The target was the specificity subunit S of a bacterial type I restriction-modification system, or possibly one domain of it: MQKIFSQTIRFKADDDSDFSDWEEKKLESLLDYEQPTKYLVNSTEYSNKYETPVLTAGKTFLLGYTNEDFGFFENVPVIIFDDFTTANKFVDFKFKAKSSAMKILNKNNNNVDVKFVYEAMQIICFSLGKEHKRYWISEYQKIKIKAPSFLEQTKIANFLSSIDSKTEQVSKQLDNSKQFKKSLLQQMFV

The starting design was a 66-residue minibinder: MDESQRAFARRIIDKLMLAIMIQRFPDDDDEEAIEEFAKELRERLEEIDSPDDYNELIEELIELIQ

Structure prediction before any mutation:
């Protein structure tokens, strides 16, 4: 336990100078976008045996895997953003894309932690309008968040990632235990 | 405590709680215990406000993770 969380995160009072550095910033000043055109798959023949994930816009996110060996997006971590619904996901693995509706959001500069910005985006309450439009350029990138120094962004992001990793580890162990118990019970009824 | 900082502290607490609940209630068969655990946290979150309160809760939750 202590090894996973050896760097304890602490929130400080307003009279502590470190927390007084949280500044309001538009998302467009933190993230640049890229169209997925260079990374689009040519084939829709997916297989679980293949290595490279194929991502799309929207809640489905992962369509399958491709055996194509070129045109990967590799400059991770990034956020994939559905330009029509504002659904988004944090990605730290290489991928190919299926939909031209997605935007790939990368850090604007070296003072931005992409995981921190992703987690801040999860707090945003955003309402879709009546019109069909591309929300990143028109509205979403203009939303303001508060961000601390890069050092504090990274501390927060690393702590959140450690919790996510622990959750994944515990979930995998429990799934294996359930399968083992079911197998033992089936053997007892022979 | 800034509202943005409070929102991040709550997000951290939510993630810690999820990890604890998966670890502590692996089969989901104990729905009443799960709901009581969640209720106790919600009541505590309604009463805390200062950075020290959030830091204390975060440290308590870290201690519950194996």
């Amino acid at each position: 336990m202590q090894k996973i969380f050896s760097q304890t995160i602490r929130f400080k009072a307003d009279d502590d100078s470190d927390f007084s550095d949280w500044e309001e910033k538009k998302l467009e000043s933190l993230l640049d976008y890229e169209q997925p055109t260079k990374y689009l798959v040519n084939s829709t023949e997916y297989s679980n045996k293949y290595e490279t994930p194929v991502l799309t816009a929207g809640k489905t996110f992962l369509l399958g895997y491709t055996n194509e060996d070129f045109g990967f997006f590799e400059n991770v971590p990034v956020i994939i953003f559905d330009d029509f619904t504002t659904a988004n996901k944090f990605v730290d693995f290489k991928f190919k894309a299926k939909s031209s509706a997605m935007k790939i959001l990368n850090k604007n500069n070296n003072n931005v932690d992409v995981k921190f910005v992703y987690e801040a985006m999860q707090i945003i309450c955003f309402s879709l309008g009546k019109e069909h439009k591309r929300y990143w350029i028109s509205e979403y990138q203009k939303i303001k968040i508060k961000a601390p120094s890069f050092l504090e962004q990274t501390k927060i992001a690393n702590f959140l990632s450690s919790i996510d990793s622990k959750t994944e580890q515990v979930s995998k162990q429990l799934d294996n235990s359930k399968q083992f118990k079911k197998s033992l019970l089936q053997q007892m009824f022979v | 405590m800034d509202e943005s900082q409070r929102a991040f502290a709550r997000r951290i607490i939510d993630k810690l709680m999820l990890a604890i609940m998966i670890q502590r209630f692996p089969d989901d068969d104990d729905e009443e215990a799960i709901e009581e655990f969640a209720k106790e946290l919600r009541e505590r979150l309604e009463e805390i406000d200062s950075p020290d309160d959030y830091n204390e809760l975060i440290e308590e939750l870290i201690e519950l993770i194996q």

The site combined a hydrophobic patch, including target Phe11, Trp22, Phe116, Ile123 and Ile156, with a helical face running from target Phe159 to Leu174. The binder's first helix set Phe8 in the patch and Ile12 and Leu16 beside it, while Arg11 and Lys15 formed salt bridges to target Glu119. Its third helix lay against target Phe5, Arg10 and Phe11. All structures and binding effects here were computed, not measured.

The first mutant combined Gln5 to Arg, Leu16 to Phe, Pro26 to Val and Gln66 to Arg, and was predicted to be a compromised binder. Arg5, early in the first helix, gained a salt bridge to target Glu152 but gave up glutamine's contacts with target Phe11 and Phe19. Binder Asp2 also lost its bridge to target Lys146. These losses may have outweighed the added reach of Phe16 and Val26. The starting design remained the incumbent, the best so far and the base for the next mutant.

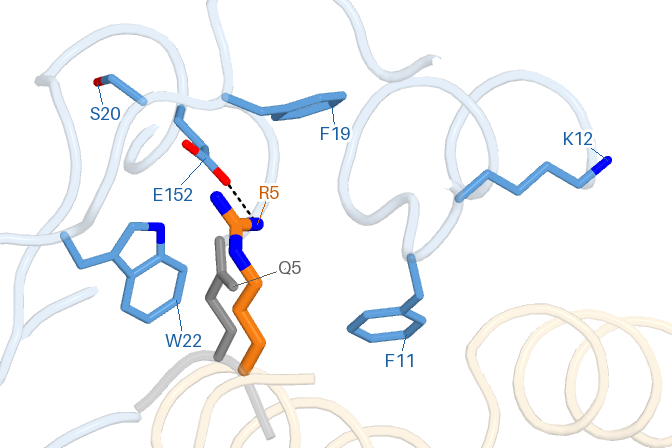
Gln5 to Arg near target Phe11, Trp22 and Glu152, with the old side chain gray, the new one orange and target residues blue. Dashes in these pictures mark polar contacts in a single prediction; the text follows the consensus of the predictions, so the two can differ.

Swapping Gln5 to Pro, Arg11 to Val, Ile12 to Tyr and Glu63 to Val was expected to weaken binding. Valine could not keep Arg11's salt bridge to target Glu119, and the larger Tyr12 left target Phe11 for Phe5 and Ile156. The binder shifted, perhaps to accommodate the ring, and its N-terminal end lost hold of target Lys146.

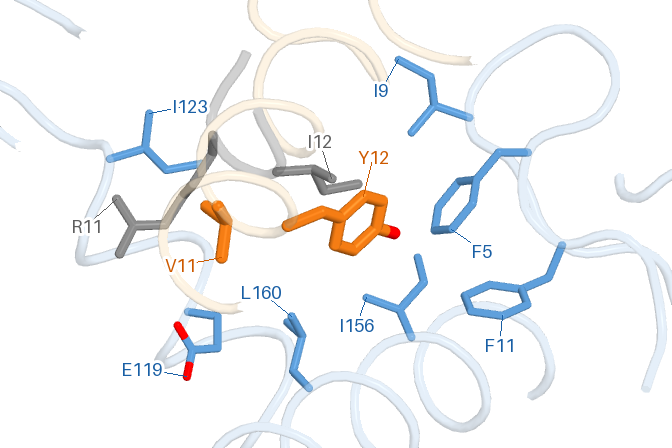
Ile12 to Tyr and Arg11 to Val, with target Phe5, Phe11, Glu119 and Ile156.

I'd call Lys15 to Phe, Ile58 to Glu and Glu63 to Ile a heavy predicted loser. The mutant could not be placed reliably, so only the old contacts offered clues. Lys15 had bridged target Glu119 and Asp164, and Ile58 in the third helix had rested on target Phe11, where a carboxylate would probably be costly to bury.

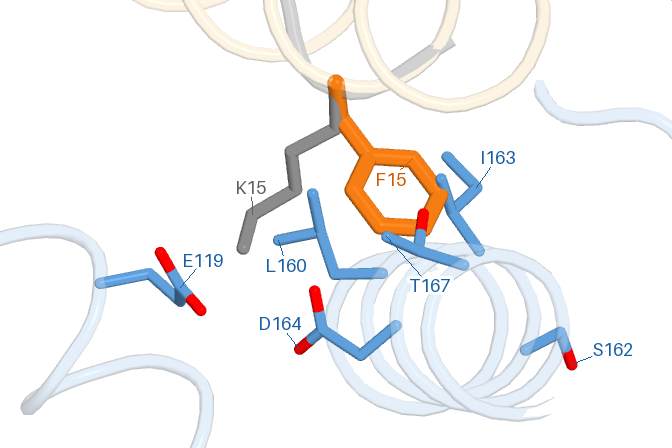
Lys15 to Phe, laid onto the earlier design's pose, near target Glu119, Leu160 and Asp164.

The mutant Pro26 to Lys behaved in the model as a greatly improved binder. At the end of the first helix, proline had touched only target Leu174. Lysine lay along target Val170, Gln173 and Leu174, and its backbone hydrogen-bonded to target Lys178. Binder Leu18, Met21 and Ile22 gained contacts with target Gln186, Phe189 and Lys182, respectively. A long, flexible side chain on a less constrained backbone may have let the helix engage this further stretch. Lys26 entered the incumbent.

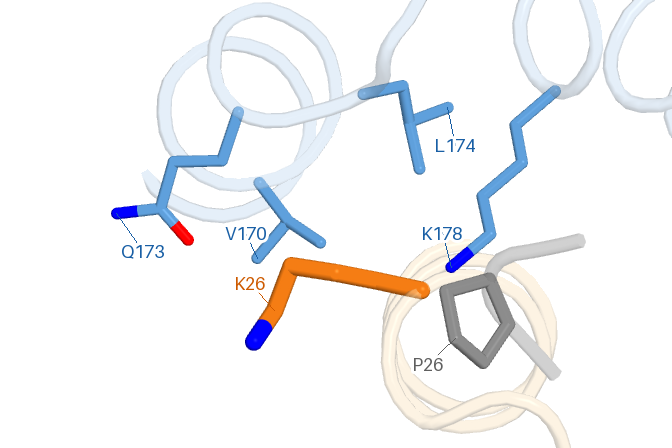
Pro26 to Lys, with the earlier binder laid onto the mutant's pose, beside target Val170, Gln173, Leu174 and Lys178.

Ala19 to Leu, Asp28 to Ser, Arg42 to Ile and Ile62 to Glu were together expected to weaken binding sharply. Ile62 had sat against target Phe5 and Phe159. Glutamate hydrogen-bonded to the backbone of target Phe5 and Ser6 but left Phe159, and a charge beside these rings was plausibly a poor trade. Leu19 and Ile42 added packing, while binder Ile12 and Leu18 lost some.

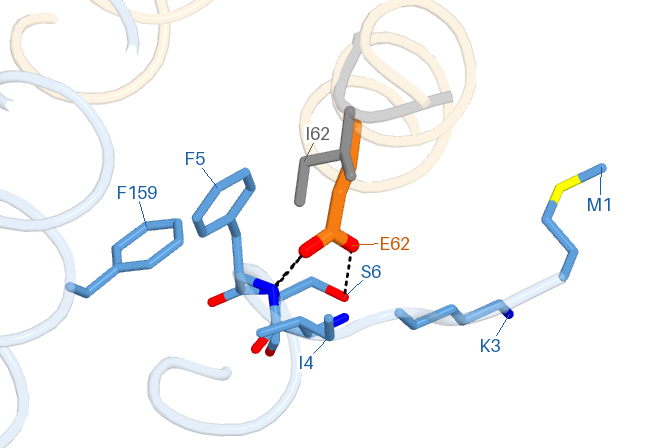
Ile62 to Glu, with target Phe5, Ser6 and Phe159.

I'd call Phe25 to Tyr, Lys26 to Glu and Ile58 to His a loser for predicted binding. Glu26 kept target Val170 and Gln173 but lost Leu174 and the hydrogen bond to Lys178, which now met the backbone of binder Tyr25. His58 found a hydrogen bond to the backbone of target Ile9. Giving up Lys26 was a likely cost, though it was not tested alone.

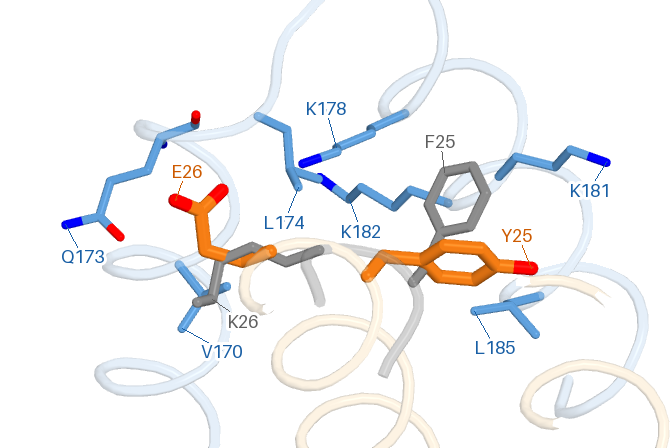
Lys26 to Glu and Phe25 to Tyr, with target Val170, Leu174, Lys178 and Lys181.

With Gln5 to Ile, Leu16 to Ala and Lys26 to Trp, the design was modelled as a severely compromised binder. No trustworthy arrangement emerged. The swaps replaced residues that had touched target Phe11 and Trp22, Ile163, and the surface around Leu174, so the first helix may have lost support along its length.

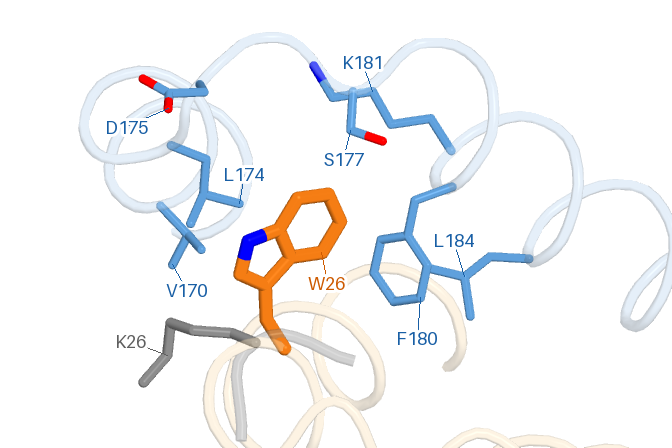
Lys26 to Trp, with target Val170, Leu174, Phe180 and Lys181.

Ile12 to Leu, Lys26 to Ser, Ala38 to Phe and Ile58 to Leu were expected to reduce binding greatly. Again the complex was too uncertain to read. The leucines were conservative swaps near target Phe159, but serine lacked lysine's reach, and phenylalanine may have been too bulky where Ala38, in the second helix, had met target Phe189.

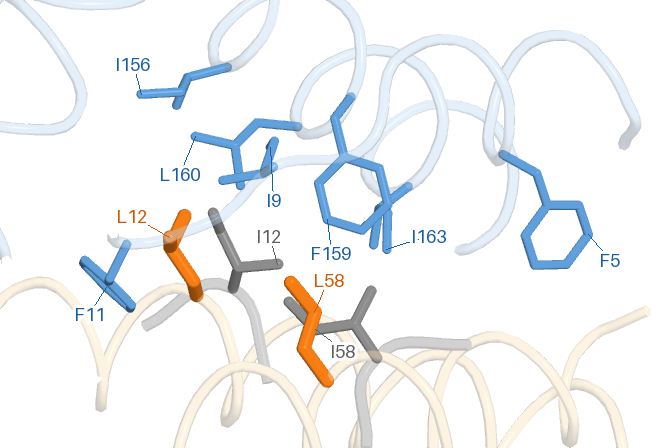
Ile12 to Leu and Ile58 to Leu, with target Phe11, Phe159 and Leu160.

I'd call Phe8 to Met, Leu18 to Tyr, Asp28 to Ser and Pro51 to Ala a predicted winner. Leu18 had touched only target Gln186, whereas the broad tyrosine ring also reached Thr167, Leu185, Phe189 and Val190. Flexible Met8 stayed in the hydrophobic patch, exchanging target Ile123 for Phe11, and Ala51 moved from target Phe11 and Lys12 to Ala13. In the binder's loop, the Ser28 backbone and the Asp29 carboxylate both engaged target Lys178. No swap could be credited alone, and all four joined Lys26 in the incumbent.

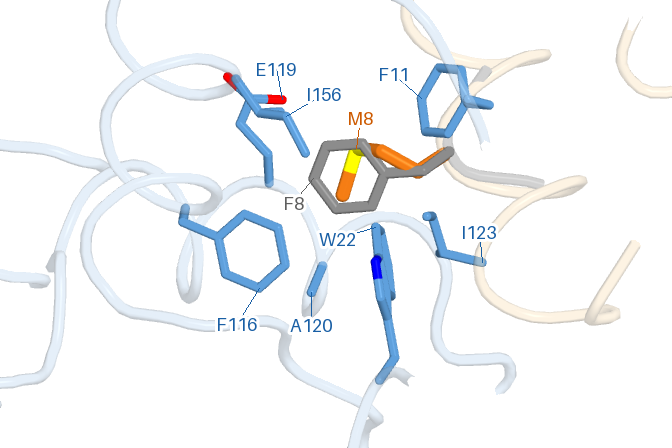
Phe8 to Met, among target Phe11, Trp22, Phe116 and Ile156.

The mutant Ile65 to Val behaved in the prediction as about equivalent to the incumbent. Near the end of the third helix, either side chain touched target Phe5 and Lys166, suggesting that isoleucine's extra carbon added little. Ile65 was retained.

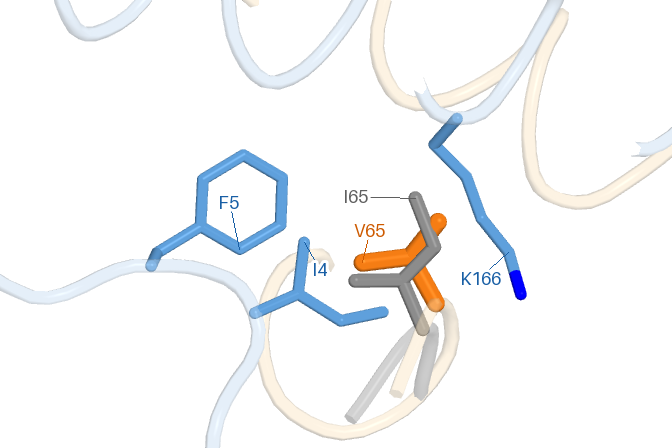
Ile65 to Val, with target Ile4, Phe5 and Lys166.

Lys15 to Asn, Met21 to Val and Ile62 to Ala were expected to improve binding. Asn15 kept lysine's contacts with target Leu160 and Ile163. It surrendered the salt bridges to target Glu119 and Asp164, but also removed a positive charge near target Lys115, which may have compensated. Val21 still met target Leu185 and Phe189, and Ala62 kept only target Phe5. The smaller side chains perhaps let the second helix settle closer, since Ile34, Glu35 and Arg42 gained contacts with target Leu185, Lys181 and Met188, respectively. This mutant became the incumbent.

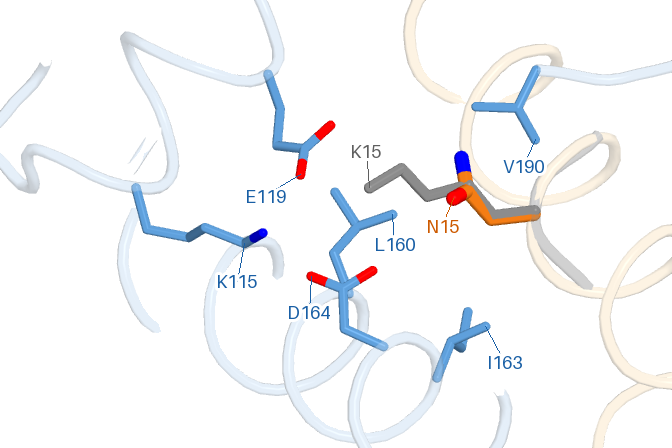
Lys15 to Asn, with target Lys115, Glu119, Ile163 and Asp164.

I'd call Met8 to Val, Val21 to Trp, Phe25 to Glu and Arg42 to Phe a predicted loser by a wide margin. Short Val8 no longer reached target Phe116, Glu119 or Ala120. Trp21 and Phe42 made no lasting contact where their predecessors had met target Phe189, and Glu25 lost phenylalanine's hold on target Lys178 and Leu185. Both ends of the interface apparently suffered.

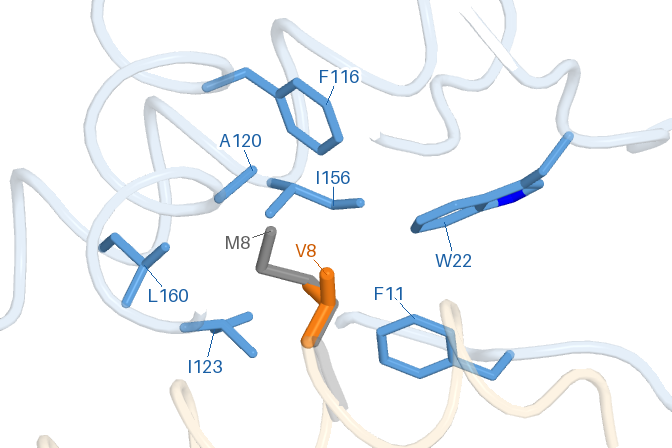
Met8 to Val, among target Phe11, Trp22, Phe116 and Ala120.

The mutant carrying Tyr18 to Leu, Val21 to Met, Glu35 to Lys and Ala62 to Glu was computed to be a poorer binder. Restoring Leu18 shrank that position's contacts to target Gln186 alone, and Met21 missed target Leu185. Reversing the charge at binder position 35 broke the salt bridge to target Lys181. Glu62 reached target Phe159, but at the probable price of placing a charge against aromatic rings.

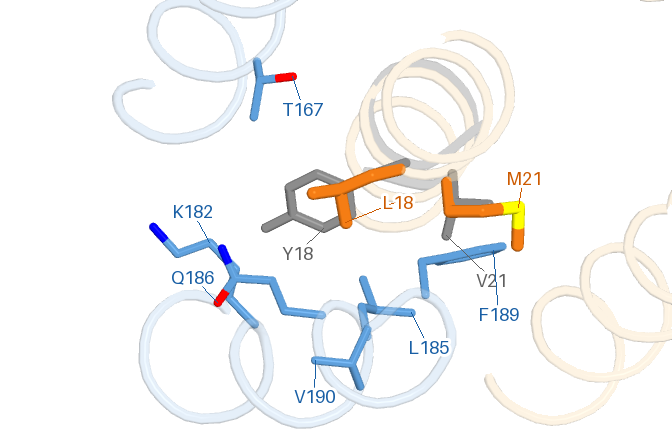
Tyr18 to Leu and Val21 to Met, with target Leu185, Gln186 and Phe189.

Leu16 to Phe, Ala38 to Leu and Ile58 to Lys were expected to weaken binding severely. Phe16 added target Phe5, but Leu38 lost alanine's contacts with target Met188 and Phe189, as though there were no room for it. Lys58 abandoned target Phe11 and Phe159 for Thr8 and Ile9, consistent with a charged group avoiding a hydrophobic spot.

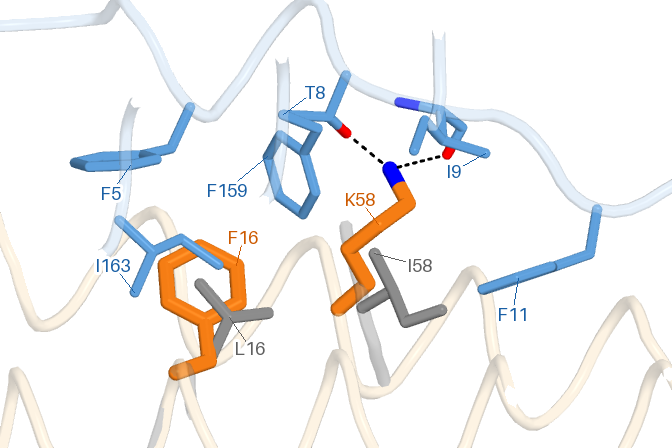
Ile58 to Lys and Leu16 to Phe, with target Phe5, Ile9, Phe11 and Phe159.

I'd call Met1 to Glu, Gln23 to Trp, Glu31 to Tyr and Lys39 to Met a major loser for modelled binding. Glu1 lost methionine's contacts with target Phe11 and Asp14, and binder Asp2 lost its bridge to target Lys146. Trp23 spread from target Lys166 onto Gln169 and Val170, and Tyr31 added target Leu184. A dislodged N-terminus may have mattered, but the contacts did not fully explain so large a drop.

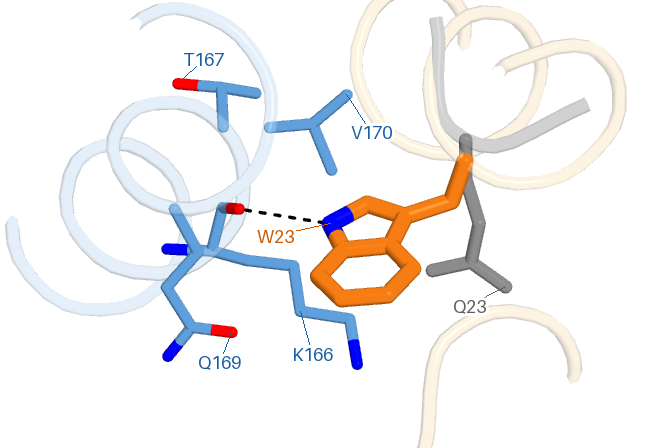
Gln23 to Trp, with target Lys166, Gln169 and Val170.

The mutant with Tyr18 to Phe, Ala19 to Glu and Ala38 to Ser was predicted to be a compromised binder. Lacking the hydroxyl, Phe18 exchanged target Val190 for Lys182. Glu19 hydrogen-bonded to target Thr167, which alanine had only grazed, but binder Gln23 lost its bond to target Lys166. Ser38 and Arg42 no longer pressed against target Met188, and Glu35 lost its salt bridge, suggesting a loosened second helix.

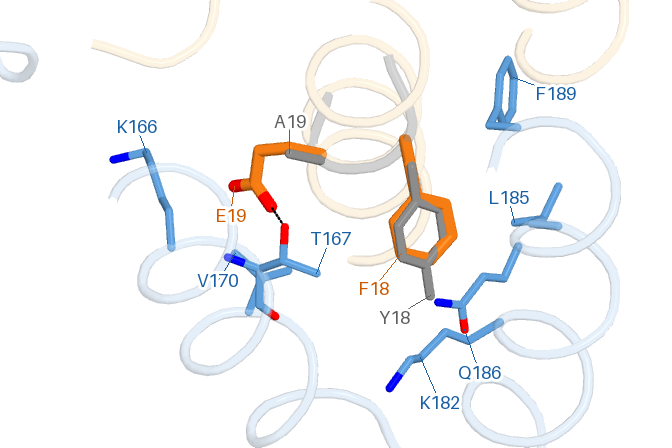
Tyr18 to Phe and Ala19 to Glu, with target Lys166, Thr167, Lys182 and Phe189.

The best design overall carried Phe8 to Met, Lys15 to Asn, Leu18 to Tyr, Met21 to Val, Pro26 to Lys, Asp28 to Ser, Pro51 to Ala and Ile62 to Ala. Its interface was confidently modelled, and it was predicted to bind far better than the start.

Its sequence was: MDESQRAMARRIIDNLMYAIVIQRFKDSDDEEAIEEFAKELRERLEEIDSADDYNELIEELAELIQ

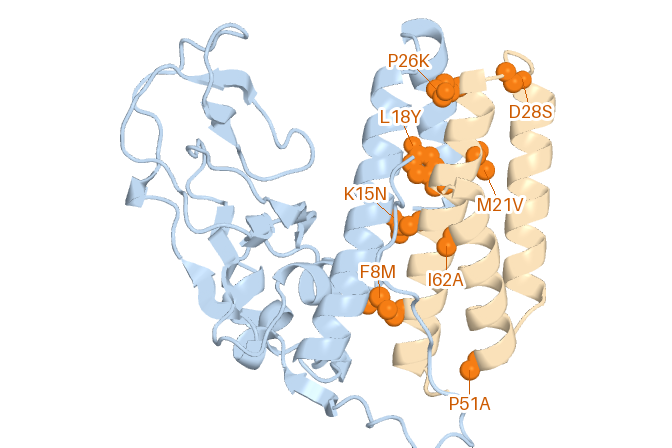
The whole final complex, with the target pale blue, the binder pale orange and side chains that differ from the start as orange spheres.

For this target, the predictions favored a first helix anchored at both ends. At one end, binder positions 8, 12 and 16 supplied sizeable hydrophobic side chains (Met or Phe, Ile and Leu) to the surface around target Phe11, Trp22 and Phe159, flanked by salt bridges from Asp2 and Arg11. Toward the other, Tyr18, Val21, Phe25 and Lys26 covered the stretch from target Thr167 to Val190, with acidic Asp29 and Glu35 facing target Lys178 and Lys181. The favored design also had neutral Asn15, small Ala38 and Ala62, and hydrophobic Ile58, while position 65 accepted Ile or Val.

Only the predicted benefit of Lys26 was isolated, so the cautions rested on mutants with several swaps. These argued against replacing Lys26 or Ala38, shortening binder positions 8 or 18, reversing the charge at 35, or placing charges at 58 or 62 beside the target's aromatic rings.